# Mutating an antibody against a Strongylus vulgaris protein

The target is a nucleotide-diphospho-sugar transferase domain-containing protein from Strongylus vulgaris, possibly a single domain of it. The site spans helices and loops, mixing charged, polar and hydrophobic side chains.

Target sequence: MSSESFKATVNSLPPNEEAFVLILNSHALNMTLNWLCNTEGLEGVHNKSLVVTLDKKAADILRELWPNVRQLNWLVPALEQPFNYGDGPYQLFYLFRANLARSLLASGRSFWMIQQVQFR

The starting antibody Fv, our first template: VH: QVQLQQPGAELVRPGASVKLSCKASGYTLTNYQINWFKQRPDQGLEWIGRINLSTGDTHYNQKFKDKAILTVDRSSSTAYMQLSSLTSEDSAVYYCTRRDSPSPNGPRKDYWGQGTSVTVSS VL: DVVMTQTPLSLPVSLGDQASISCRSSQTNDDELLDLLRHWYLQKPGQSPKLLIYKLSNRASGVPDRFSGSGSGTDFTLKISRVEAEDLGVYFCSQFHDGDKTFGGGTKLEIK

Numbering is sequential along each chain. All structures and outcomes here are computed rather than measured, so real binding may differ.

## VH D to E at position 57, VL L to V at position 37

VH D57 hydrogen-bonds to target S5, and VL L37 rests against target D60, I61 and E64. Do these mutations weaken or strengthen binding?

Neither; predicted binding is steady, and the template stays. The variant's pose is too uncertain to interpret.

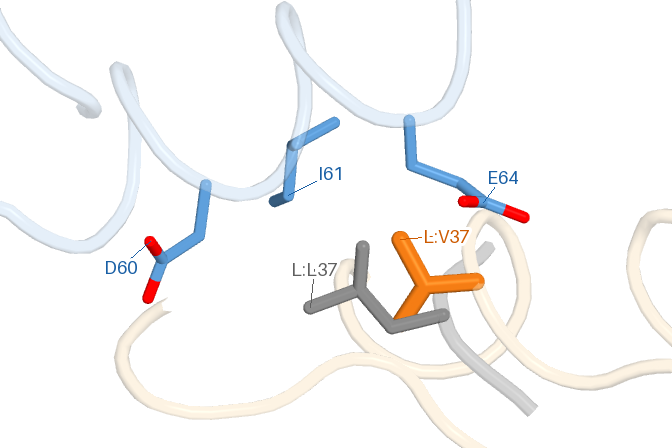
VL L to V at position 37 near target D60, I61 and E64, with the old side chain gray, the new orange and the target blue. The close-ups each come from a single predicted structure, whose polar contacts are dashed; some don't hold up in repeat predictions, and the text doesn't count them.

## VH R to K at position 99

VH R99 salt-bridges target E64, hydrogen-bonds to the E64 and L65 backbones and touches P67. In short, what is lysine's expected effect?

Essentially none, so the template stays. Lysine keeps only the salt bridge, suggesting that positive charge is what counts here.

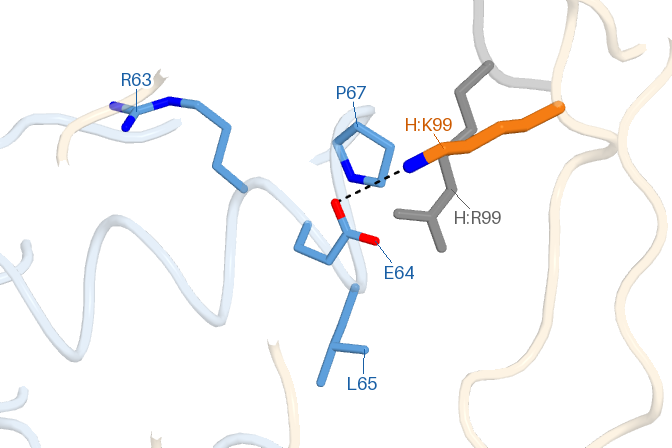
VH R to K at position 99, with target R63, E64, L65 and P67.

## VL F to V at position 96

VL F96 lies against target D60. Would dropping this variant mean missing a better binder?

Yes; it is predicted to bind far better and becomes the template. Valine touches target D60 and E64. Elsewhere, VH N31 and R108 gain hydrogen bonds to the target backbone at N68 and L65, respectively. A smaller side chain may let the whole antibody settle closer.

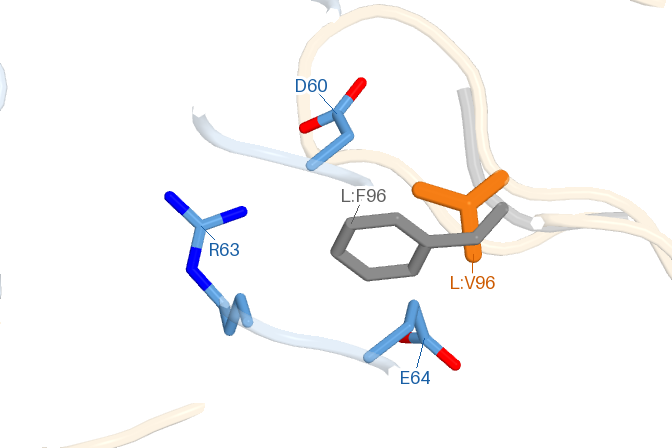
VL F to V at position 96, with target D60, R63 and E64.

## VH N to R at position 105, VL K to R at position 101

VH N105 has no lasting target contact, while VL K101 salt-bridges target E64. How would you characterise the outcome?

Predicted binding improves, and both mutations enter the template. VL R101 keeps the bridge, VH R105 finds no stable partner, and VH N31 gains a hydrogen bond to the target P67 backbone. Neither mutation can be credited alone.

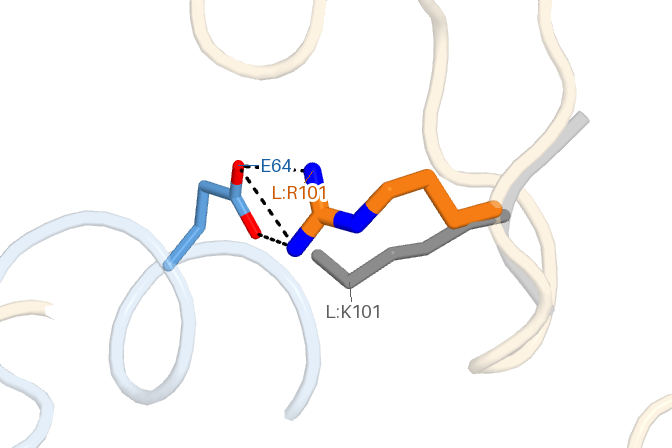
VL K to R at position 101, with target E64.

## VH D to T at position 100

VH D100 only grazes target P67 and N68. Should threonine leave binding intact, or change it?

The prediction is a large change for the worse. Threonine grazes N68, while VH N31 and S101 lose contacts along target W66 and P67. Aspartate may help shape its own loop, CDR-H3.

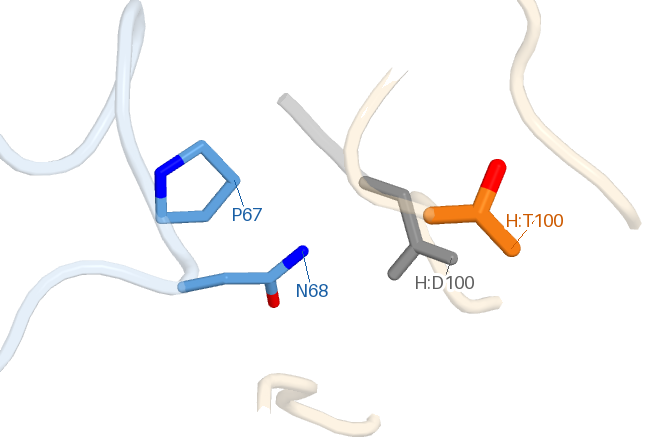
VH D to T at position 100, with target P67 and N68.

## VH P to A at position 102

VH P102 sits against target E40 and W66. With alanine, is binding increased, decreased or unchanged?

Decreased, in the prediction. Alanine holds no lasting contact, so proline's ring probably supplies both packing and loop stiffness.

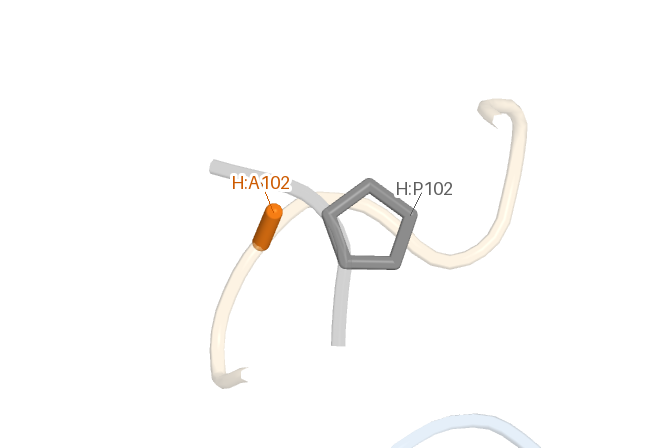
VH P to A at position 102, with the old binder overlaid on the new pose.

## VH S to P at position 101

VH S101 touches target W66 and P67 and hydrogen-bonds to N68 through both backbone and side chain. Does proline weaken or strengthen binding?

It weakens predicted binding. Proline touches W66 and N68 but loses those hydrogen bonds, plausibly because it has neither a hydroxyl nor a backbone NH.

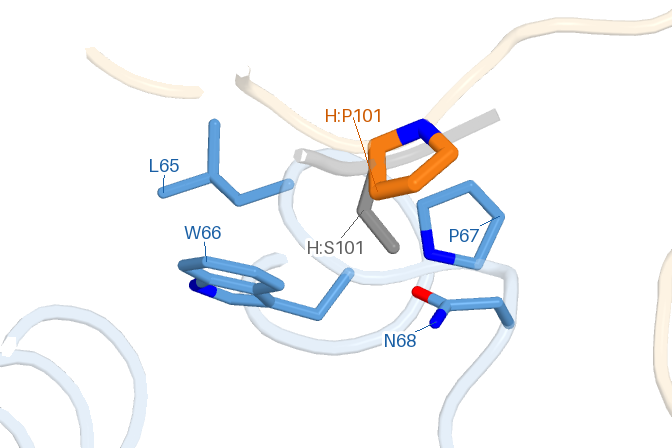
VH S to P at position 101, with target L65 through N68.

## VH Q to I at position 33, VH T to N at position 55

VH Q33 has no stable target partner, and VH T55 rests on target A8 and T9. Briefly, what effect is expected?

The pair is expected to diminish binding. Isoleucine reaches target R63 and P67, and asparagine adds a hydrogen bond to T9. However, VH T30 and N31 lose hydrogen bonds to the target's P67–R70 loop, which may outweigh the gains.

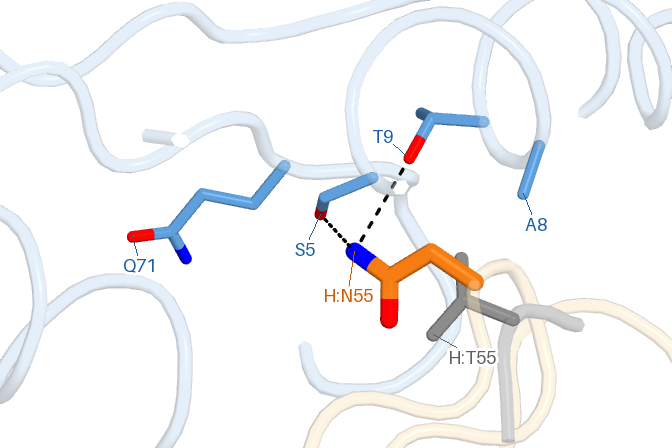
VH T to N at position 55, with target S5, A8 and T9.

## VH Q to I at position 33, VH P to A at position 102

In the template, VH Q33 lacks a lasting contact and VH P102 meets target E40 and W66. Would skipping this pair mean missing a better binder?

No; predicted binding declines. Isoleucine touches target P67 and alanine touches N68, while VH T30 and N31 again lose hydrogen bonds. Removing the proline, already unfavorable alone, could be explanation enough.

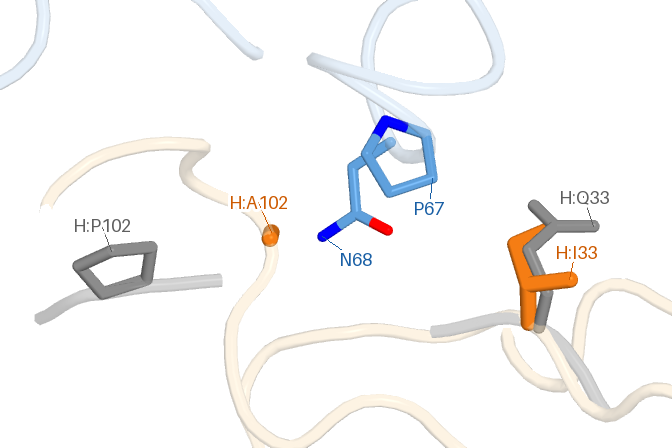
VH Q to I at position 33 and P to A at position 102, with target P67 and N68 and the old binder overlaid on the new pose.

## VH P to E at position 104, VL D to S at position 31

VH P104 touches target G41, and VL D31 salt-bridges target K57. How is this variant's binding best described?

As impaired, in the model. Glutamate only brushes target E40, and serine only brushes K57. The lost salt bridge or the acid placed near another acid could be responsible; their effects are not separated.

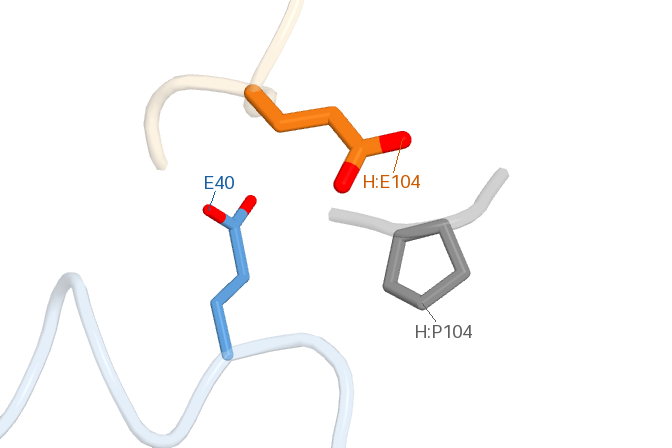
VH P to E at position 104, with target E40 and the old binder overlaid on the new pose.

## VH S to W at position 101

VH S101 nestles against target W66 and P67 and hydrogen-bonds to N68. Should we expect tryptophan to preserve binding or alter it?

Expect a change for the worse. Tryptophan lies against target E64, L65 and P67 without bonding to N68. Bulk seems a poor substitute for serine's polar fit.

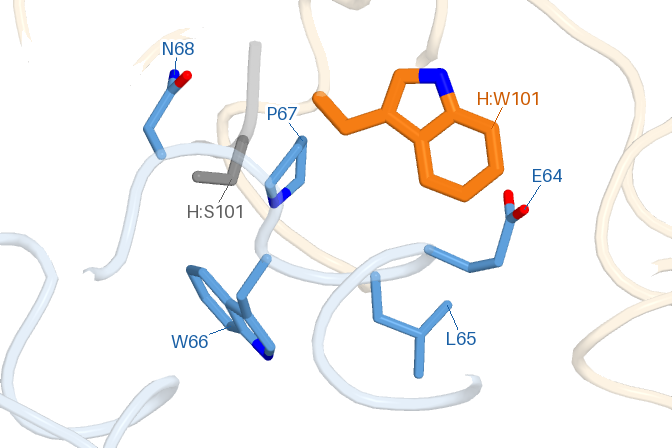
VH S to W at position 101, with target E64 through N68.

## VH Y to N at position 32, VH D to T at position 100

Both original residues skim target P67 and N68. Does binding rise, fall or hold?

It is predicted to fall. VH N32 gains a hydrogen bond to target N68, but its neighbors T30 and N31 lose bonds to that loop. This again fits a structural role for VH D100.

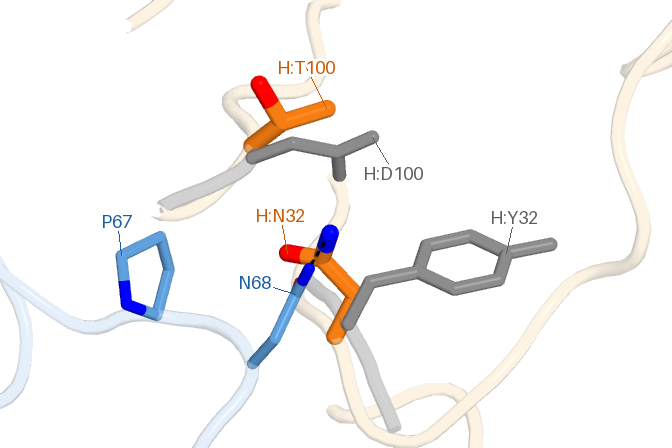
VH Y to N at position 32 and D to T at position 100, with target P67 and N68.

## VH N to S at position 31, VH T to N at position 55

VH N31 hydrogen-bonds to target P67 and N68 and touches R70, while VH T55 meets target A8 and T9. Is binding weakened or strengthened?

Modelled binding weakens. VH N55 adds hydrogen bonds to target S5 and T9, but serine scarcely reaches P67 and N68. It may be too short to replace asparagine, though neither mutation is tried alone.

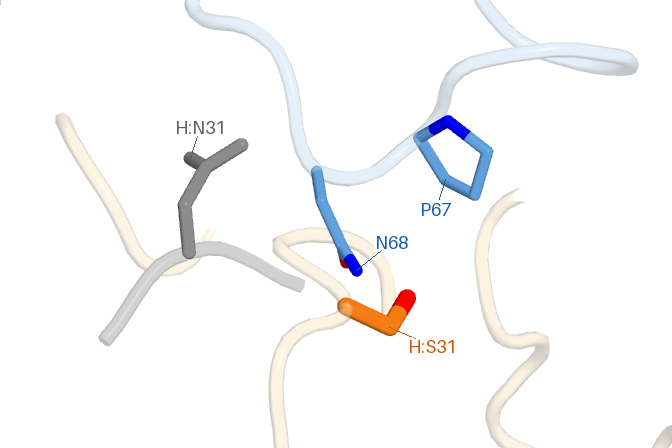
VH N to S at position 31, with target P67 and N68 and the old binder overlaid on the new pose.

## VH R to D at position 50, VH S to I at position 101

VH R50 presses against the like-charged target R63, and VH S101 engages target W66, P67 and N68. What should happen?

Binding is expected to diminish greatly. Aspartate forms a salt bridge with R63, but isoleucine only skims L65 and P67, and VH T30 and N31 lose hydrogen bonds. The new charge pair apparently cannot rescue the variant, and its own effect remains unknown.

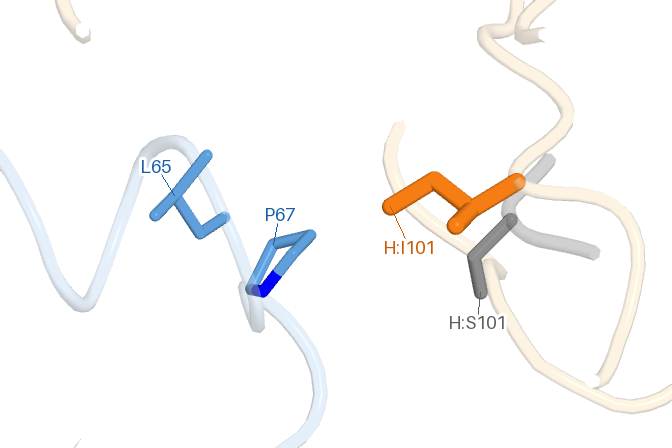
VH S to I at position 101, with target L65 and P67 and the old binder overlaid on the new pose.

## VL L to R at position 36

VL L36 contacts the hydrophobic target residues I61 and L65. Would leaving this variant out cost us a better binder?

No; predicted binding is about the same, and the template stays. Arginine keeps both contacts, probably through its long carbon stem, while also touching target L33 and hydrogen-bonding to target N30.

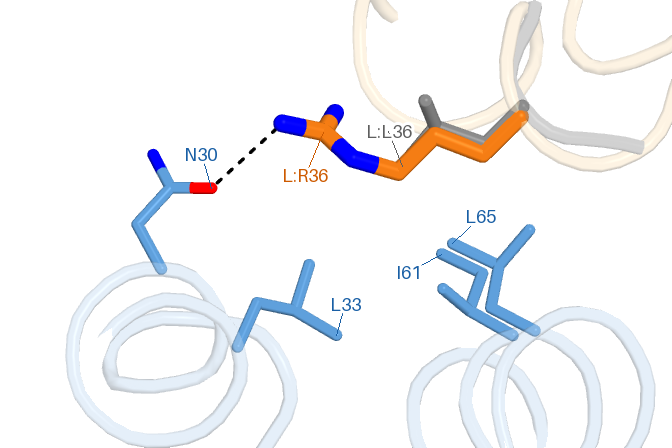
VL L to R at position 36, with target N30, L33, I61 and L65.

## VL L to I at position 36

VL L36 spans target I61 and L65. How would you characterise binding with its isomer?

Predicted binding is impaired. Isoleucine retains only L65, and VH N31 loses contacts too. Branching nearer the backbone may cost the reach that leucine and arginine share.

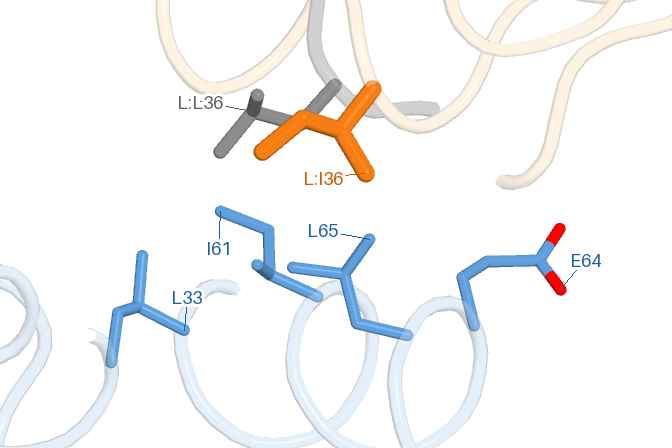
VL L to I at position 36, with target L33, I61, E64 and L65.

## What this target wants from a binder

The best design carries VL F to V at position 96, VL K to R at position 101 and VH N to R at position 105. It is predicted to bind far better than the start, with a confidently modelled interface.

Final sequence: VH: QVQLQQPGAELVRPGASVKLSCKASGYTLTNYQINWFKQRPDQGLEWIGRINLSTGDTHYNQKFKDKAILTVDRSSSTAYMQLSSLTSEDSAVYYCTRRDSPSPRGPRKDYWGQGTSVTVSS VL: DVVMTQTPLSLPVSLGDQASISCRSSQTNDDELLDLLRHWYLQKPGQSPKLLIYKLSNRASGVPDRFSGSGSGTDFTLKISRVEAEDLGVYFCSQVHDGDRTFGGGTKLEIK

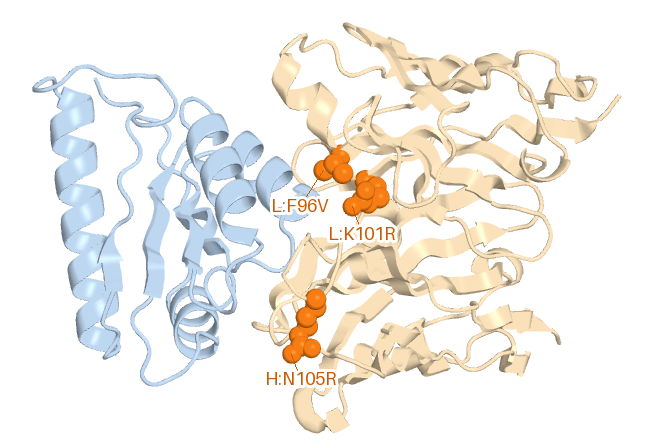
The final complex, with the target pale blue, the binder pale orange and mutated side chains as orange spheres.

Along the target helix from K56 to L65, the predictions favor compact valine over phenylalanine at VL 96. Positive side chains at VH 99 and VL 101 pair with target E64, and acidic VL D31 pairs with target K57. VL 36 does best with enough reach to cover target I61 and L65.

At the target loop from W66 to R70, they favor small hydrogen-bonding residues, VH T30, N31 and S101, apparently supported by VH D100 and P102. They argue against proline or bulky hydrophobic residues at VH 101, and against trading this network for contacts elsewhere: every variant predicted to bind worse loses the hydrogen bond between VH N31 and the target P67 backbone.